Engineer: A leucine on a helix of the target, a BrnT family toxin from Candidatus Gottesmanbacteria, meets our nanobody's framework, CDR2 and CDR3 all at once.

The target is: MSKSPDFNRLQRFDWDVSNINKNKEKHKVEHQECEEIFTNKPLVFIEDKQHSQTENRWGALGKTNKGRLLVIYFTIRTDKIRVISARDQGKKDRLAYKLAENLSKKQSKERGDKSK

The starting nanobody is: EVQLVESGGGLVQAGDSLRLSCTASGRSLSSYYAAWFRQAPGKEREFVSVIRPSNGISDYADSVRGRFSISADSAKNTVYLQMNSLKPEDTAVYYCAVAPPDMNVFALLYDDKAHWGQGTQVTVSS

Predicted complex (target, then binder):
């Protein structure tokens, strides 16, 4: 059974000189854009199968405030989100994200906004 | 672990209907998203429809929306795909797949955790 992180408790980012500009240089993704996907909905977690036992890694599909669709791979370190890579969603990512948007809209209507 | 058995395929004429079934054993489908995919010869596997059996919430690929209907019967641990107004381009092997709830349906698109059955052939002649 796969797990997603508990982001209700994780609202800070682990930026330093080694990673803050990395994805801007590689993929034209600003670090602020990375942060935005974690506050916008939907946010979809996918597994990163290449992580080690000493470091939990996850992928996330999300959108920026301006609607840019990103896929971000990250770890959790000392209860902070550490972004490893961030780039535009590919074809498979966009299909997955569209499904998440549709399913999330239907679920929110049925559940009546009971989530915390 | 979960085991999936697909059935209901066949040879039909354009405009006909078929109902496919996917029966699970080993675990209740209410713990999973369930989906149908299809693969025509020489093409990549393509998403068709998804359902969450616990609440019936579903979605469809645009190519089948309005013609296909997915449903679930939790008592029989079975997911159905009702295919109406079939067209020759619907010809494919249809596969049922499930993904764990925490990885959501999207694991199926990445083929990371999906188990695929052997599939059931649907052939629609002109």
């Amino acid at each position: 059974m796969s797990k997603s992180p508990d982001f209700n408790r994780l609202q800070r980012f682990d930026w330093d000189v080694s990673n803050i500009n990395k994805n801007k240089e590689k993929h034209k993704v600003e670090h602020q854009e990375c942060e935005e996907i974690f506050t916008n909905k939907p946010l979809v977690f996918i597994e990163d199968k290449q992580h080690s036992q000493t470091e939990n890694r996850w992928g996330a599909l999300g959108k920026t405030n301006k609607g840019r669709l990103l896929v971000i791979y990250f770890t959790i370190r000392t209860d902070k989100i550490r972004v490893i890579s961030a780039r535009d969603q590919g074809k498979k990512d966009r299909l997955a994200y569209k499904l998440a948007e549709n399913l999330s809209k239907k679920q929110s209507k049925e559940r009546g906004d009971k989530s915390k | 672990e979960v085991q999936l058995v697909e059935s209901g395929g066949g040879l039909v004429q354009a405009g006909d209907s078929l109902r496919l079934s996917c029966t699970a054993s080993g675990r209740s489908l209410s713990s999973y998203y369930a989906a149908w995919f299809r693969q025509a010869p020489g093409k990549e596997r393509e998403f068709v429809s998804v359902i969450r059996p616990s609440n019936g919430i579903s979605d469809y690929a645009d190519s089948v929306r309005g013609r296909f209907s997915i449903s679930a019967d939790s008592a029989k641990n079975t997911v159905y795909l009702q295919m109406n107004s079939l067209k020759p381009e619907d010809t494919a092997v249809y596969y049922c797949a499930v993904a764990p709830p925490d990885m959501n349906v999207f694991a199926l698109l990445y083929d990371d955790k999906a188990h695929w059955g052997q599939g059931t052939q649907v052939t629609v002649s002109s």

What surrounds that leucine?

Analyst: That is target L99, on a hydrophobic helical face with L95, A96, A100 and L103, flanked by the charged K92, D93 and K106. Numbering runs sequentially along each chain, without an antibody scheme. All structures and binding changes here are computed, not measured.

Engineer: What do I57->W and M103->Y do? In CDR2, I57 rests against target K106 and Q107, while M103 in CDR3 has no steady partner.

Analyst: The variant ranks worse, so the starting design remains the baseline. It has no reliable pose to explain why. Added bulk may be the trouble, at either position.

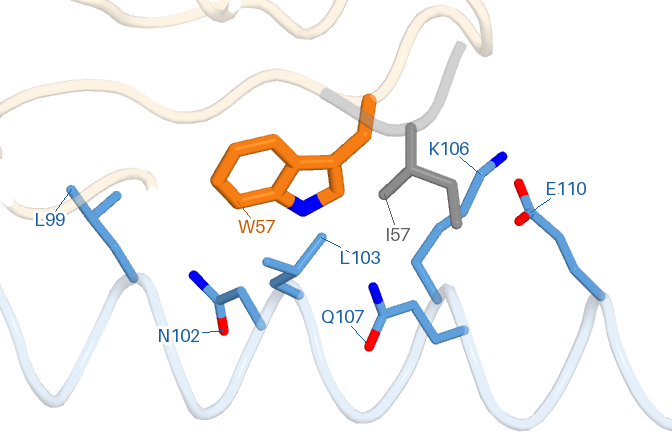
Binder I57->W is shown near target L103, K106 and Q107, with the old side chain gray, the new one orange and target residues blue. The close-ups each come from a single predicted structure, whose polar contacts are dashed; only those that persist from model to model count as bonds in the text.

Engineer: And R52->L with L109->F? R52 in CDR2 makes no lasting contact. L109 in CDR3 lies on target L95, A96 and L99, with a backbone hydrogen bond to K92.

Analyst: This pair ranks better and becomes the baseline. F109 covers the same hydrophobic patch without that hydrogen bond, and L52 grazes target Q107. Binder V50 gains target L99, and binder F106 gains target L61 and Y97. The ring plausibly fills the patch more fully, though removing the arginine may contribute.

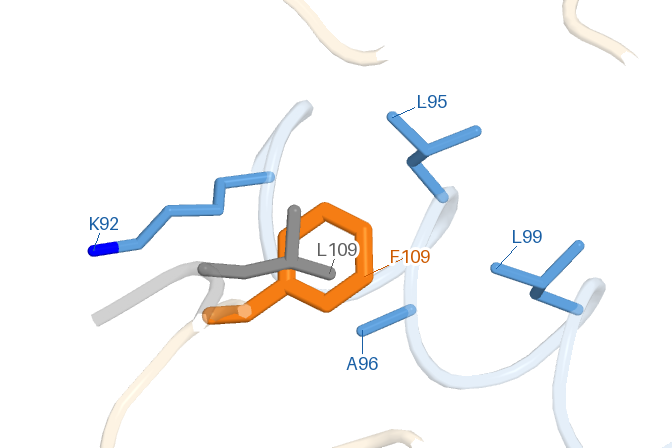
Binder L109->F is shown with target K92, L95, A96 and L99.

Engineer: What about M103->R? The methionine now just brushes target M1.

Analyst: It ranks about the same and is not kept. The arginine finds no steady partner, so it probably adds little in this setting.

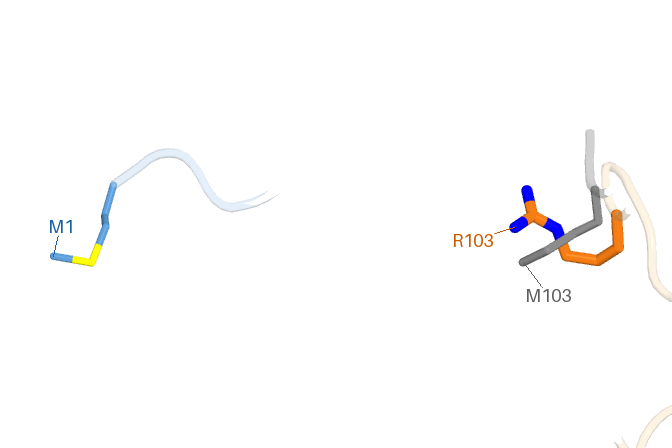
Binder M103->R appears beside target M1.

Engineer: Take V50->M and F109->V. V50 in CDR2 touches target L99 and L103, and F109 covers target L95, A96 and L99.

Analyst: Together they rank far worse, with no dependable placement on the target. Methionine might crowd the helix while valine leaves a gap, but their effects cannot be separated.

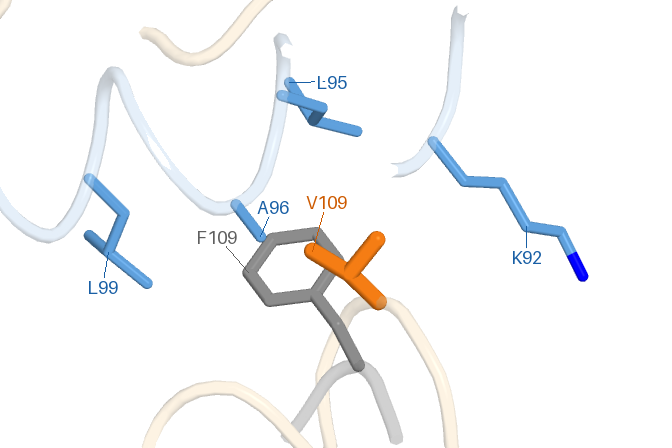
Binder F109->V is drawn with target L95, A96 and L99.

Engineer: How about F109->E with Y110->M? F109 sits on that same patch. Its CDR3 neighbour Y110 leans on target I46 and K92 and hydrogen bonds to D93.

Analyst: That ranks far worse, and no convincing pose emerges. A charge on the hydrophobic patch is likely costly, and methionine lacks the hydroxyl that tyrosine can offer an aspartate.

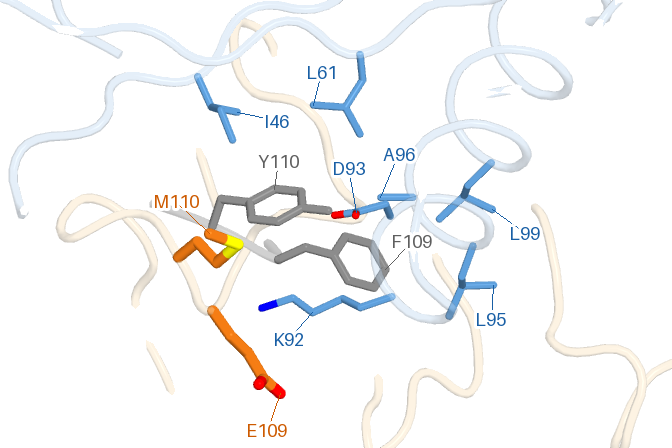
Binder F109->E and Y110->M are laid onto the baseline pose, near target I46, D93, L95 and L99.

Engineer: Suppose we combine Y33->L, I57->E, F106->Y and Y110->W. Y33 in CDR1 touches target L103 and hydrogen bonds to Q107. F106 in CDR3 sits among target V44, L61, A96, Y97 and A100. I57 and Y110 have the contacts already described.

Analyst: The combination ranks far worse. Without a trustworthy pose, no single swap can be blamed. Lost hydrogen bonds and oversized CDR3 side chains are both plausible causes.

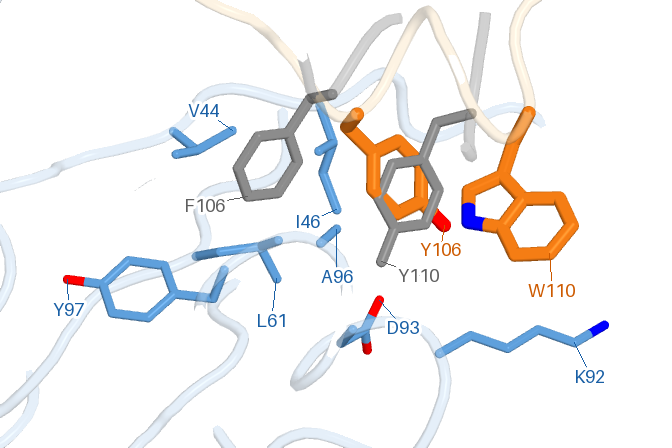
Binder F106->Y and Y110->W appear with target V44, I46, L61, D93 and Y97.

Engineer: What happens with D59->S alone? This CDR2 aspartate touches target L99, hydrogen bonds to N102 and forms a salt bridge with K106.

Analyst: It ranks far worse. Serine only skims target L99, N102 and L103, and both polar interactions disappear. The aspartate's reach and negative charge appear to anchor CDR2 at the helix's polar edge.

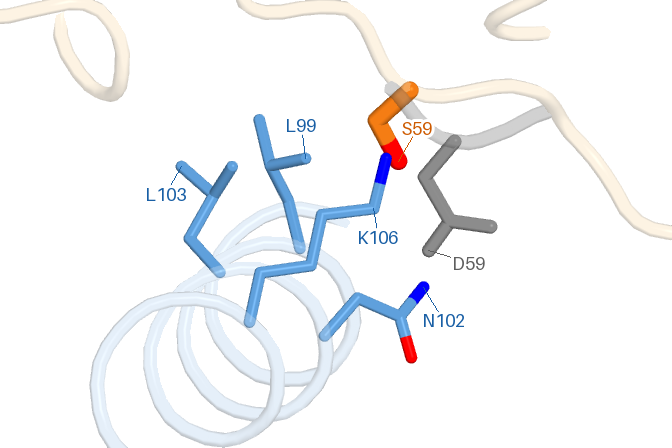
Binder D59->S is shown with target L99, N102, L103 and K106.

Engineer: And V50->D with D59->E? The valine lies against target L99 and L103, while the aspartate holds target N102 and K106.

Analyst: This variant ranks worse. The pose shifts, with binder D50 taking over the bonds to target N102 and K106 and E59 left with only glancing contacts. Binder S58 loses its backbone hydrogen bond to target K106. Rebuilding the salt bridge from another position seems to cost some of the surrounding fit.

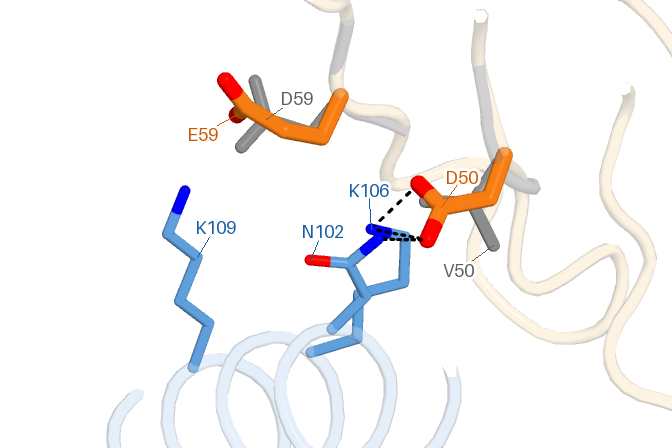
Binder V50->D and D59->E appear near target N102, K106 and K109, with the old binder laid onto the new pose.

Engineer: What does F109->S do by itself, replacing the ring over target L95, A96 and L99?

Analyst: On its own it ranks far worse, leaving no credible pose. This isolates the position, and suggests that a small polar side chain cannot replace the hydrophobic cover.

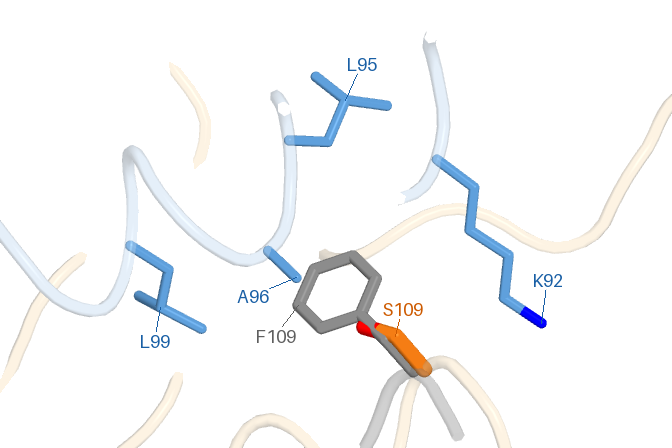
Binder F109->S is drawn with target K92, L95, A96 and L99.

Engineer: Consider M103->W with F109->D. M103 grazes target M1, and F109 covers the leucine patch.

Analyst: The pair ranks far worse and cannot be placed with confidence. Aspartate is the likelier cause, since serine alone is so damaging there, but tryptophan may contribute.

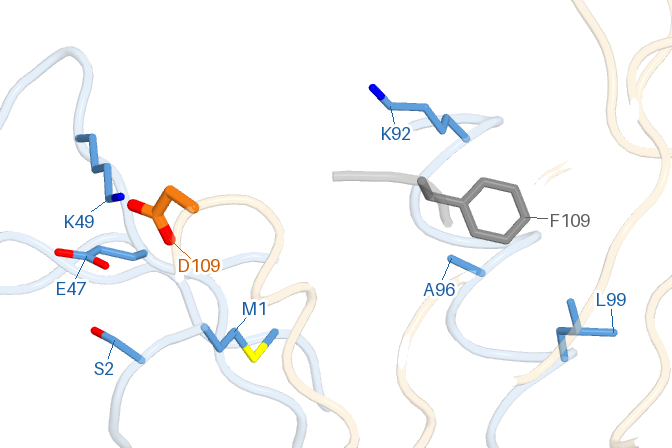
Binder F109->D is laid onto the baseline pose, near target K92, A96 and L99.

Engineer: How does S31->R fare? That CDR1 serine has no regular contact with the target.

Analyst: The ranking is essentially unchanged, and the baseline stays. Arginine makes no steady contact either, presumably because the position lies too far away.

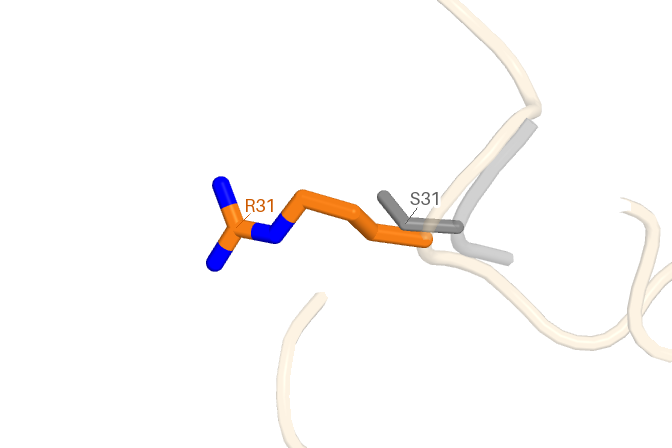
Binder S31->R is shown with no target residue close enough to draw.

Engineer: What about I57->V, where isoleucine rests on target K106 and Q107?

Analyst: It ranks about level and is not adopted. Valine keeps those contacts and also touches target L103, so a smaller branched side chain appears sufficient.

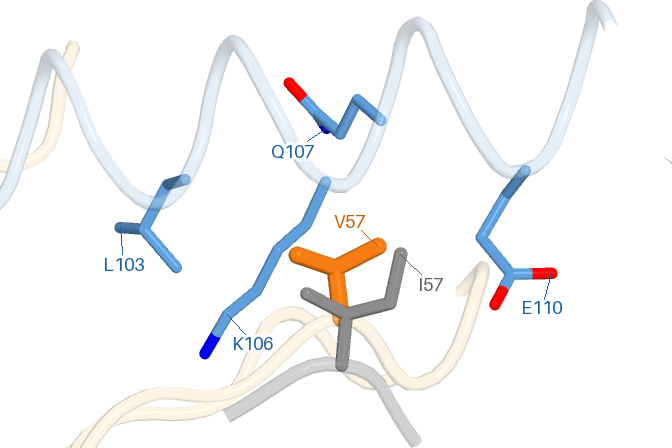
Binder I57->V appears with target L103, K106, Q107 and E110.

Engineer: And L52->T with F109->L? L52 lightly touches target Q107, and F109 lies on target L95, A96 and L99.

Analyst: These rank worse. T52 has no stable partner. L109 regains the backbone hydrogen bond to target K92 and keeps L95 and A96, but misses L99. That fits a preference for the broader ring, although binder position 52 again changes alongside it.

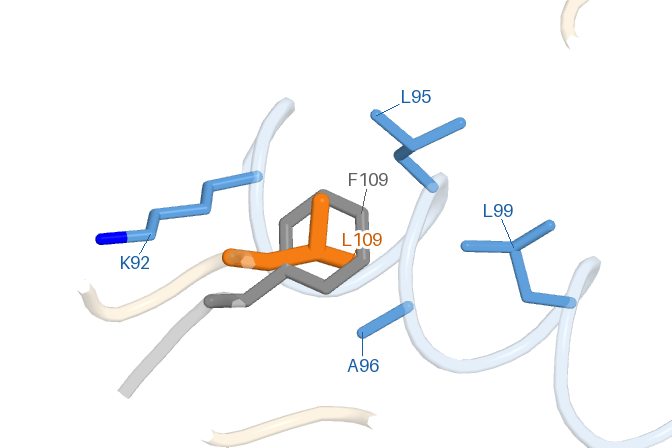
Binder F109->L is shown with target K92, L95, A96 and L99.

Engineer: What comes of F106->A? That ring contacts target V44, L61, A96, Y97 and A100.

Analyst: It ranks better and becomes the baseline. Alanine touches only target A96, while binder F109 gains contact with target K92. The contacts do not readily explain the gain. Perhaps the ring is a tight fit, and removing it lets CDR3 settle.

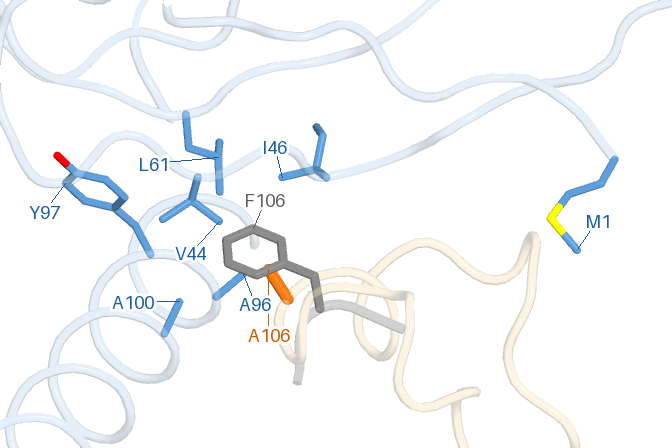
Binder F106->A is drawn among target V44, L61, A96, Y97 and A100.

Engineer: Take V50->A, D59->N, Y110->W and D112->H together. V50 touches target L99 and L103, D59 bonds to target N102 and K106, Y110 bonds to target D93, and D112 in CDR3 brushes target K49.

Analyst: The set ranks far worse, with no reliable pose. Asparagine cannot form the salt bridge, which echoes D59->S, but any of the other swaps could share the blame.

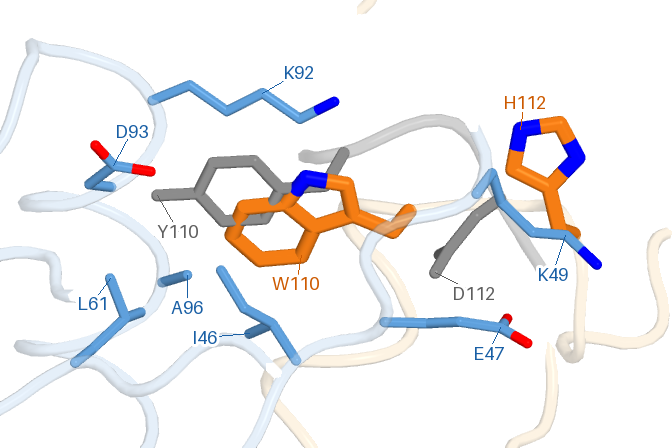
Binder Y110->W and D112->H appear with target I46, K49, K92 and D93.

Engineer: What about S58->T with N104->S? S58 in CDR2 has a backbone hydrogen bond to target K106, and N104 in CDR3 rests on target V44.

Analyst: The variant ranks about the same, so neither is kept. Threonine preserves the backbone bond, and S104 only skims target V44, F45 and A100. The asparagine's packing seems to matter little.

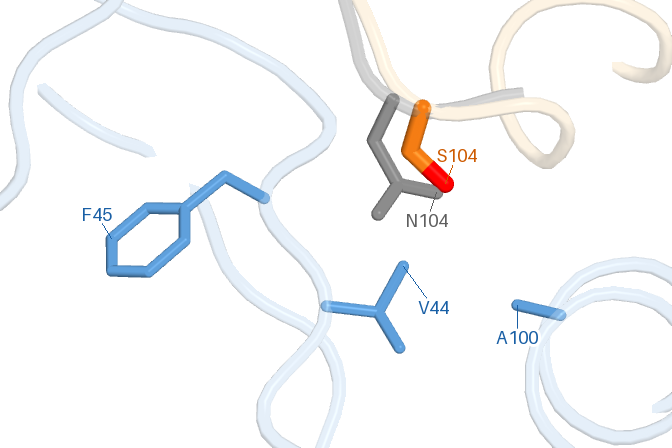
Binder N104->S is shown near target V44, F45 and A100.

Engineer: How do I57->V, M103->R, L108->F and K113->Q fare together? I57 lies on target K106 and Q107. In CDR3, M103 and L108 have no steady partners, and K113 grazes target D48.

Analyst: They rank better, and all enter the baseline. R103 forms a salt bridge with target E47, lies against E47 and W58, and hydrogen bonds to S4. Q113 touches target E47 and bonds to its backbone, while binder D112 gains a backbone hydrogen bond to target K49. V57 keeps the isoleucine's contacts, and F108 finds no steady partner.

The polar network around target E47 is the likely benefit. Yet M103->R alone changes little on an earlier baseline, so any help from it probably depends on the accompanying swaps or on binder A106.

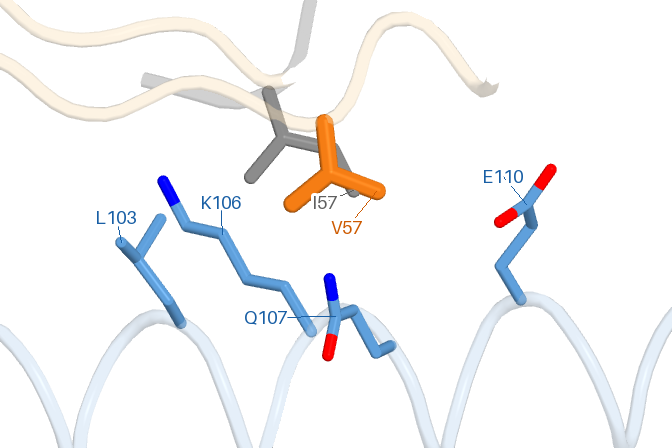
Binder I57->V is drawn with target L103, K106, Q107 and E110.

Engineer: And S58->T alone, at the backbone hydrogen bond to target K106?

Analyst: The ranking hardly moves, and serine stays. The bond persists, probably because it depends little on the side chain.

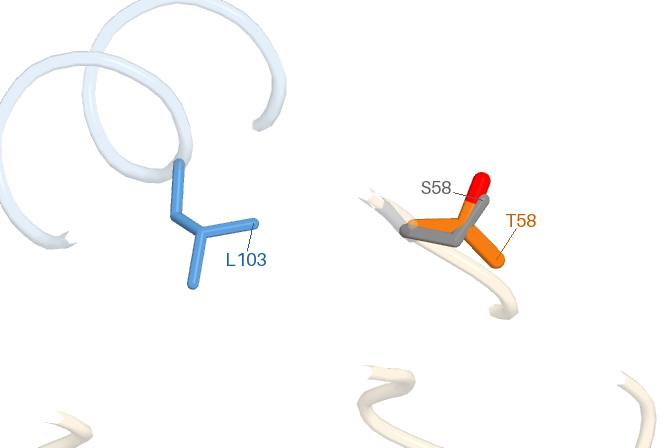
Binder S58->T appears beside target L103.

Engineer: Which design comes out best overall?

Analyst: The one carrying R52->L, I57->V, M103->R, F106->A, L108->F, L109->F and K113->Q. It ranks far better than the start, and its predicted interface is moderately confident.

Its sequence is: EVQLVESGGGLVQAGDSLRLSCTASGRSLSSYYAAWFRQAPGKEREFVSVILPSNGVSDYADSVRGRFSISADSAKNTVYLQMNSLKPEDTAVYYCAVAPPDRNVAAFFYDDQAHWGQGTQVTVSS

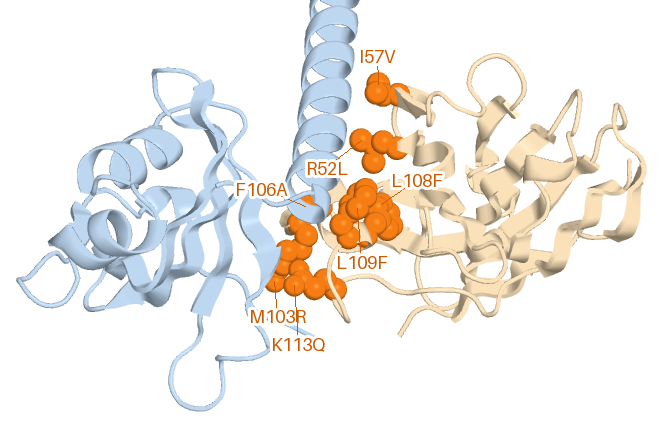
The whole final complex is shown with the target pale blue, the binder pale orange and side chains that differ from the start as orange spheres.

Engineer: So what does this target want from a binder?

Analyst: The predictions favor hydrophobic cover along the helix, with binder F109 over target L95, A96 and L99, and binder Y33, F47, V50 and V105 around target L99 and L103. They also favor polar anchors at either end: aspartate at binder 59 for target N102 and K106, and probably tyrosine at binder 110 for target D93, though it is never swapped alone. Binder R103 and Q113 appear to suit target E47 as part of a combination. Alanine is preferred to phenylalanine at binder 106, and either valine or isoleucine serves at binder 57.

They argue against small or charged side chains at binder 109 and against losing or relocating the aspartate at binder 59. Less certainly, because the evidence comes from combined swaps, they also discourage replacing binder V50 or adding bulk at binder 57, 106 and 110.